# Reading a minibinder interface on formamidopyrimidine-DNA glycosylase

The surface covered by this binder runs from the target's N-terminus across several loops and strand edges, where lysines and arginines stand among hydrophobic side chains. The target is formamidopyrimidine-DNA glycosylase from Veillonella, a DNA repair enzyme. The 76-residue binder meets it mainly through helices 2 and 4.

Target sequence: MPELPEVEIIKRYIHEQTVGKTVASVESLLPRMWRNCPPQVAASLVTGQTIEAVKRRGKYLIITFQQTSLQLIIHLKLTGRLIYRSTATVERFDRILFYFTDGTLLAYGDVRTLGALYLFESPKQIDLKAYLQMGVEPLSQSFTSGKLYELTRRSTMPIKPFLLSQQYVAGIGNIYADEALFLAHVLPTRPADSLIESETKALHRALRKVLRDSLARGGTSFRDYKNGAGGKGQNQEHLLVYGRGGKPCMHCKRPLQDMTLRGRHTVFCSHCQK

Starting binder: MITKEQVKEYFDKYPFNYEGIDISDDELLIEAVMAYLNKVGNDSPELREIIKENGDEEILLIFEEAFKEIIKEKNQ

The predicted pose of the binder on its target:
């Protein structure tokens, strides 16, 4: 379940390993992962290109190429991974392989194949509505507590679905929404527009804290997240509520509660969160 | 390699709440399976060992299949 911290860690490592490398060939082991073009077109456009940068926007990875406006946009979803390998080894769940001229490779793997690769010949041609309409980056200077308060005025949906929607705040998923709401003492079911300024201040601080702490710890690895080298994060050892339904709350010791909120498994403390 | 029948035996010891799980939506189903595995993995040394022996990818696939079958059986 890659969320903002996991995608950022992947972005940093893959950027470090692949900038300046030239794509020798593309192998599409599962061609339908190219969501907006035939695999032969994708191979034709990408082969011979030299990687300029790897960037992140919310949960999206963006690969840019030197001396062209070509954009490779990747969403990992739940089980997607992007792995750099110093040898051209193919693994079981590999779906798209980018072979470099130096004999290394970049592998897109995906157990459940819910992810996506998109190719656009220029930024102007990007037509992904979720990508184009994505909200503020929560770790940017422009994401203030005042900004969060302003955004919450726009919706009556419960605050957890509000955080998950991507259109207000980018990159938040189940893990970091549950963790932040616990730290902020806000129930996940609170209508977004019912939060008062002190509550949005607490939630803003909690969101930035859970994301920064996870980045410092290498992300959260329960099942499917692997960093760009194929290793695991360590944030799972520090979780307060996620995956801890029925266990004692770290603050009040009462059992943590589970619920399904708009189709998402949600863990919270009914005593500490209001 | 663990079987689907062996997986179902763990549900007797570590029941899951299948109310509100939409098995027709792959993302919601897989998130529910991951939530179960994350919760029970902390409580069950035997499940941790099974995961170690079979691998995270295989465990996700087999548990997803078992979830679907049990939810269909119990909601009919």

Every structure and outcome here is computed, and none rests on a binding measurement. Each round makes substitutions in the binder and is compared with the parent sequence, the best design up to that point.

## Helix 4 and the target's arginines

Round 1 makes D56E+E58P in helix 4. In the parent sequence, D56 rests against target R223 and E58 forms a salt bridge with target R92. The pair is predicted to weaken binding greatly, and the variant cannot be placed reliably on the target. Proline removes the charge and lacks the backbone NH that a helix uses, which makes it a plausible cause, though D56E may contribute.

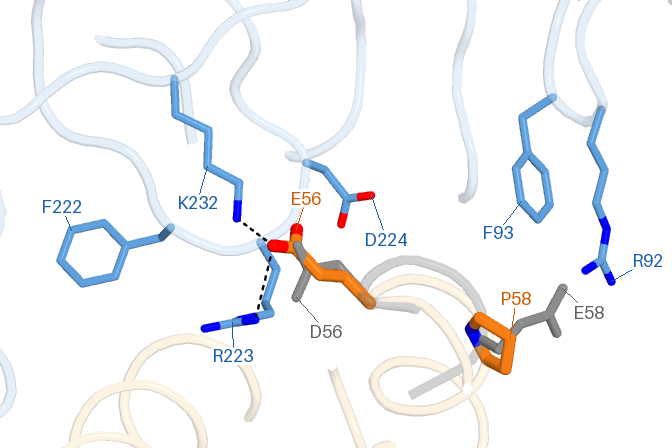
D56E+E58P near target R92, R223 and K232, with old side chains in gray, new ones in orange and target residues in blue. Throughout, dashed lines are the polar contacts of just the one model drawn; the text follows the consensus of the predictions, so the two can differ.

Round 2 tries I51M+E64A. I51, in helix 3, only grazes target R223, whereas E64 lies along target R112 and pairs with its charge. This variant is expected to be a much weaker binder. M51 remains marginal, and A64 hardly reaches R112. Losing that salt bridge is a likely cost, although contacts also shift elsewhere, including the loss of binder K39's bridge to target D258.

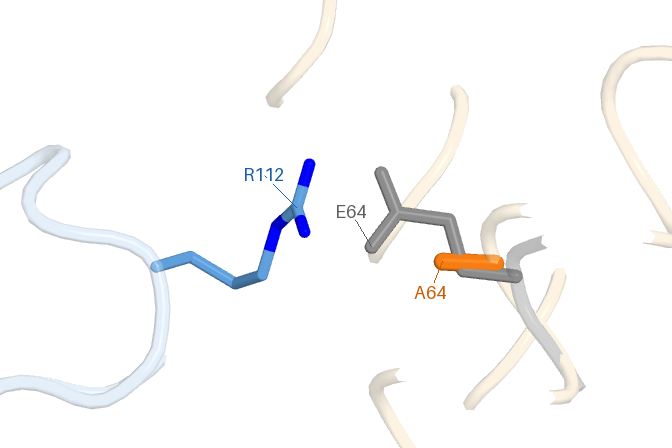
E64A beside target R112.

## Helix 2 and the flanking positions

In round 3, E19R+K39E reverses two charges. E19 sits in a loop and brushes target T260, while K39 in helix 2 bridges to target D258. Predicted binding diminishes sharply, with no dependable binding geometry. A glutamate at 39 could be repelled by D258, but its effect cannot be separated from that of E19R.

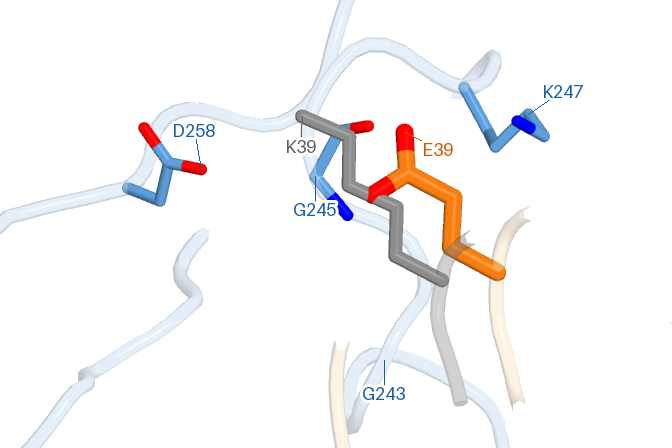
K39E with target G243, G245, K247 and D258.

Round 4 combines N38T+E58I, replacing the asparagine against target F222 and the glutamate paired with target R92. The result is expected to be a far weaker binder, and its placement is uncertain. Both new residues branch at the beta carbon, which helices tend to disfavor. As in round 1, the acid facing R92 also disappears.

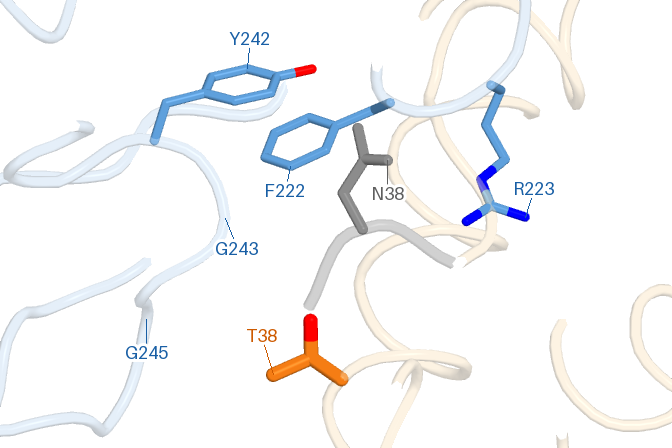
N38T near target F222 and Y242, with the variant laid onto the parent's pose.

E27K+L37F follows in round 5. E27 forms a salt bridge with target K77 and leans on target L78, while L37 just skims target R223. These substitutions are predicted to weaken binding severely, leaving no trustworthy model of the complex. Lysine facing K77 would turn attraction into repulsion, and the bulkier phenylalanine may bring its own difficulty.

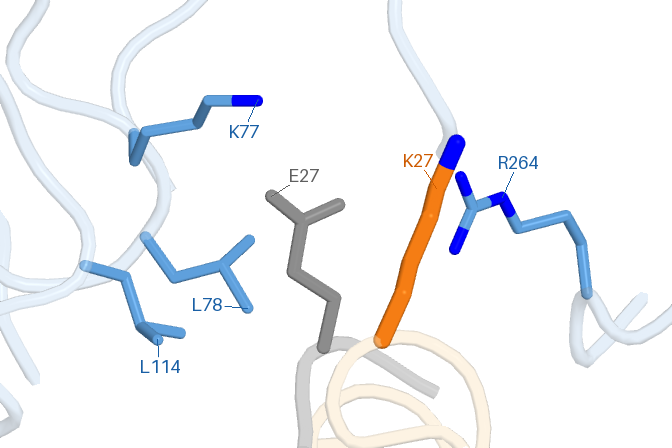
E27K near target K77 and L78, with the variant superposed on the parent's pose.

Round 6 tests E27K+E31H. Besides the partner of target K77, this replaces E31, which touches target M1, hydrogen-bonds to target N174 and forms a salt bridge with target R264. A large drop in binding is predicted, and the binder finds no well-defined position. Histidine is mostly neutral, so it would probably replace the acid poorly. With E27K present, however, its own cost is unknown.

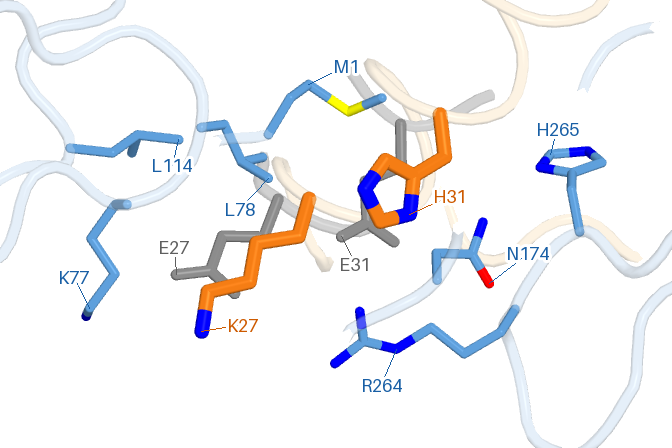
E27K+E31H among target M1, K77, N174 and R264.

Round 7 introduces M34L+N42M. M34 nestles against target M1, L78 and D224, and N42 lies at the fringe of target G243 and K247. The variant is expected to be a much weaker binder. Its docking is too uncertain to describe new contacts, and the old ones do not reveal which substitution matters.

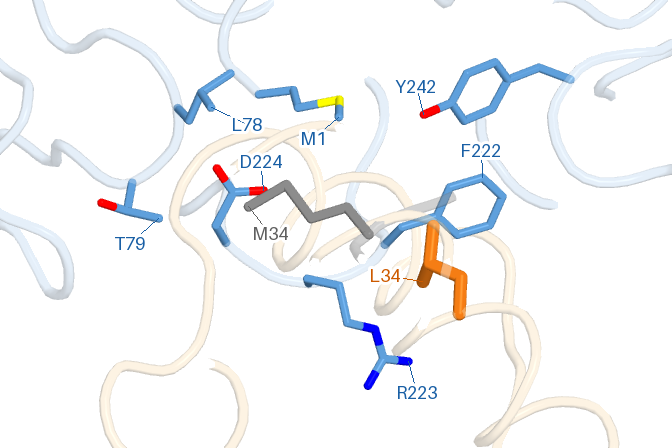
M34L near target M1, L78 and D224, with the variant laid onto the parent's pose.

In round 8 the substitutions are P45E+D56A. P45, in helix 3, has no lasting contact with the target, and D56 lies against target R223. Together they are predicted to diminish binding greatly, again without a reliable pose. Removing the proline might alter the turn into helix 3, and removing the aspartate might cost attraction to R223, but neither idea is tested alone.

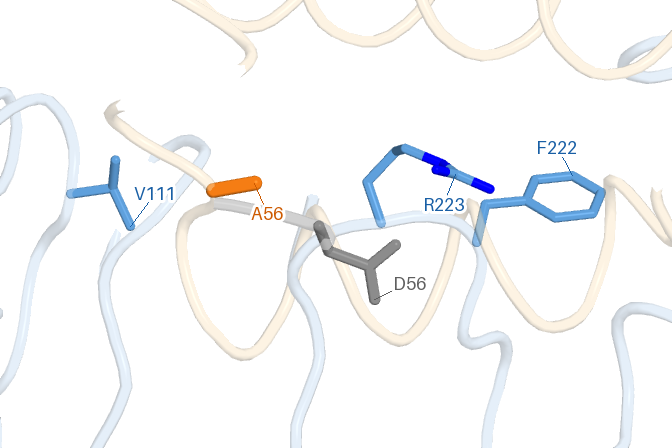
D56A near target V111, F222 and R223, with the variant superposed on the parent's pose.

## The target's F222 and Y242 region

Round 9 makes A35H+N38M on neighboring turns of helix 2. A35 touches target H265, and N38 touches target F222. This pair is predicted to strengthen binding, and it becomes the parent sequence.

H35 keeps the H265 contact, settles against target Y242 and G243, and hydrogen-bonds to Y242 and the G243 backbone. M38 extends across target F222, Q236, L239 and Y242. The larger side chains probably fill available space, histidine supplying polar atoms and methionine a flexible nonpolar surface, although the credit cannot be divided. Binder K39 shifts toward target G243 and gives up its bridge to target D258, so that bridge appears dispensable here.

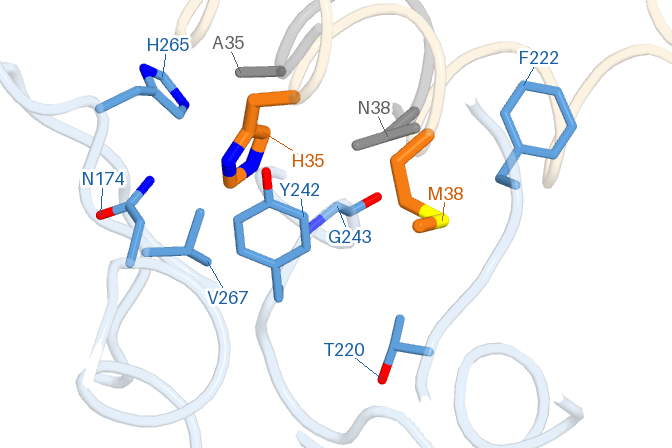
A35H+N38M with target F222, Y242, G243 and H265.

Round 10 applies K39S+L60E. K39 now lies against target G243 and hydrogen-bonds to the backbone of target G245. L60, in helix 4, lightly borders target T79, V111, R112, R223 and D224. Binding is predicted to weaken substantially. S39 only grazes target G243 and K247, and E60 only skims R223. Serine probably lacks the reach of lysine, while glutamate may put a charge into a partly sheltered space that suits leucine.

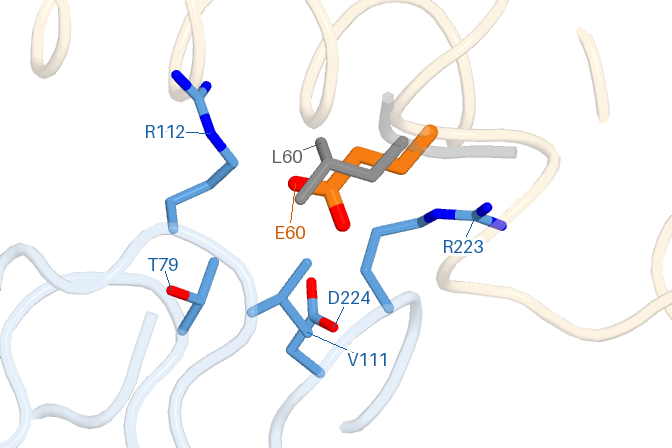
L60E with target T79, V111, R112, R223 and D224.

Round 11 brings together M34L+D56A. M34 contacts target M1, L78 and D224. In this parent, D56 rests on target R223, hydrogen-bonds to it through the backbone and forms a salt bridge with target K232. The combination is predicted to boost binding, and both substitutions are carried forward.

L34 retains only the contact with M1, while A56 meets target F222 and Y225. Binder R48 and E57 gain contacts with target R223 and Y225 respectively, though the first brings like charges together. A small nonpolar residue at 56 may let these target loop residues settle differently. Both substitutions appeared in variants with much weaker predicted binding in rounds 7 and 8, so their partners or the parent sequence evidently matter.

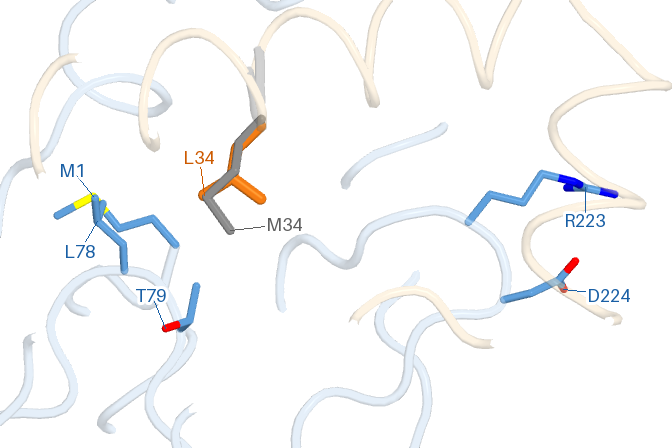
M34L beside target M1, L78, R223 and D224.

Round 12 tries M38S+D43Y. M38 now contacts target Q236 and Y242, and D43 forms a salt bridge with target K247. The prediction is for a far weaker binder with no settled position. Serine would give up most of methionine's packing surface, and tyrosine cannot supply the charge for K247. Either loss could account for the result.

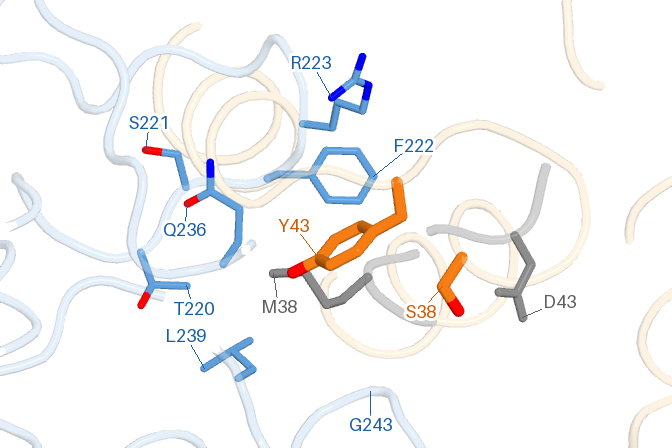
M38S+D43Y near target F222, Q236 and L239, with the variant laid onto the parent's pose.

## The interface core and its margins

Round 13 pairs L34K+E57D. L34 sits against target M1, while E57 bridges to target R81 and lies along target F93, V111 and Y225. The substitutions are predicted to diminish binding heavily, and no credible pose emerges. Lysine would put a charge where methionine and leucine both fit. Aspartate keeps the charge of E57 but is one carbon shorter, which could compromise both reach and packing.

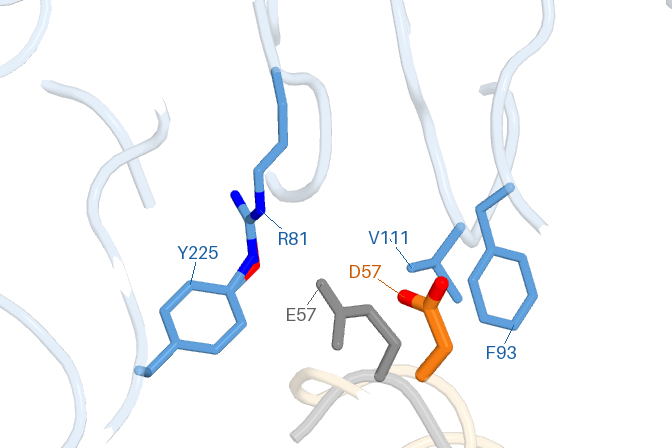
E57D with target R81, F93, V111 and Y225, with the variant superposed on the parent's pose.

Round 14 makes N54Q+I62V, in helices 3 and 4. Neither original residue touches the target consistently. The variant is expected to be a stronger binder and takes over as the parent sequence. Q54 and V62 also stay clear of the target. Elsewhere, binder E57 and E58 gain packing against target R81 and R92, while binder I30 loses target L114. A subtle repositioning of helix 4 is possible, but direct contacts do not explain the gain.

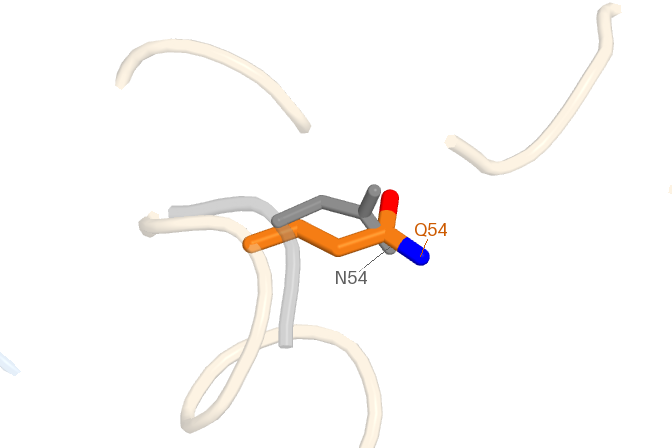
N54Q, with no target residue close enough to be drawn.

Round 15 introduces G41L+A66V, in helices 2 and 4, where neither glycine nor alanine has a persistent target contact. The pair is predicted to strengthen binding, and both substitutions are kept. L41 reaches target F222, while V66 remains away from the interface. Leucine plausibly adds hydrophobic contact and steadies the helix, though A66V may contribute indirectly. Binder R48 loses its like-charge encounter with target R223, which may also help, and binder K39 loses its hydrogen bond to target G245.

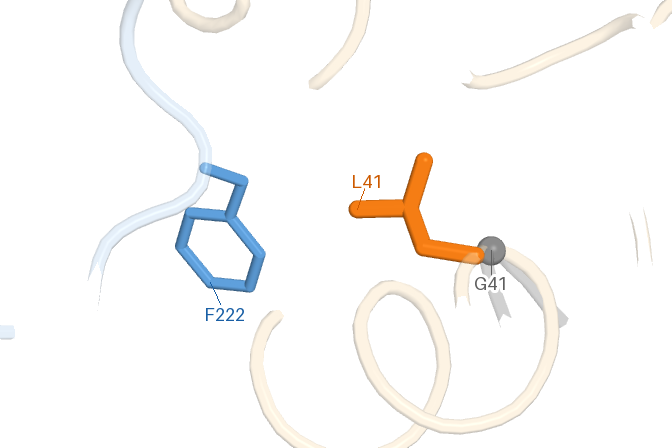
G41L beside target F222.

## The interface as a whole

The best design is the product of round 15, carrying M34L+A35H+N38M+G41L+N54Q+D56A+I62V+A66V. It is expected to be a much stronger binder than the starting sequence, and its interface is modelled with confidence.

Final binder: MITKEQVKEYFDKYPFNYEGIDISDDELLIEAVLHYLMKVLNDSPELREIIKEQGAEEILLVFEEVFKEIIKEKNQ

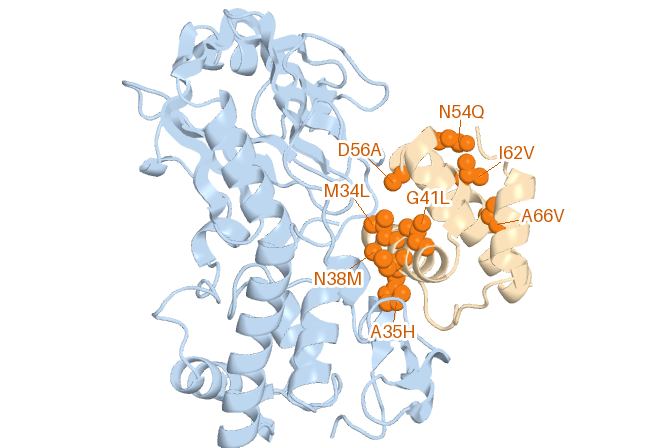
The whole final complex, with the target in pale blue, the binder in pale orange and side chains that differ from the start as orange spheres.

The predictions favor a binder whose acids meet the target's basic residues. Binder D26 and E64 pair with target R112, binder E27 with target K77, binder E31 with target R264, and binder D43 with target K247. On helix 4, E57 and E58 pair with target R81 and R92, and their long side chains also lie against target F93.

Between these charges, the models favor nonpolar packing. Binder I30 covers target L78, binder L61 covers target F93 and V111, and binder L34, M38 and L41 gather around target F222. Histidine at binder position 35 combines packing on target Y242 with a hydrogen bond to the backbone of target G243, and alanine is accommodated at binder position 56.

Since every round changes two residues, the cautions are inferences. The predictions argue against removing, reversing or shortening the paired acids, placing charges at binder positions 34 or 60, shrinking the side chains at 38 or 39, and putting proline into helix 4 at 58.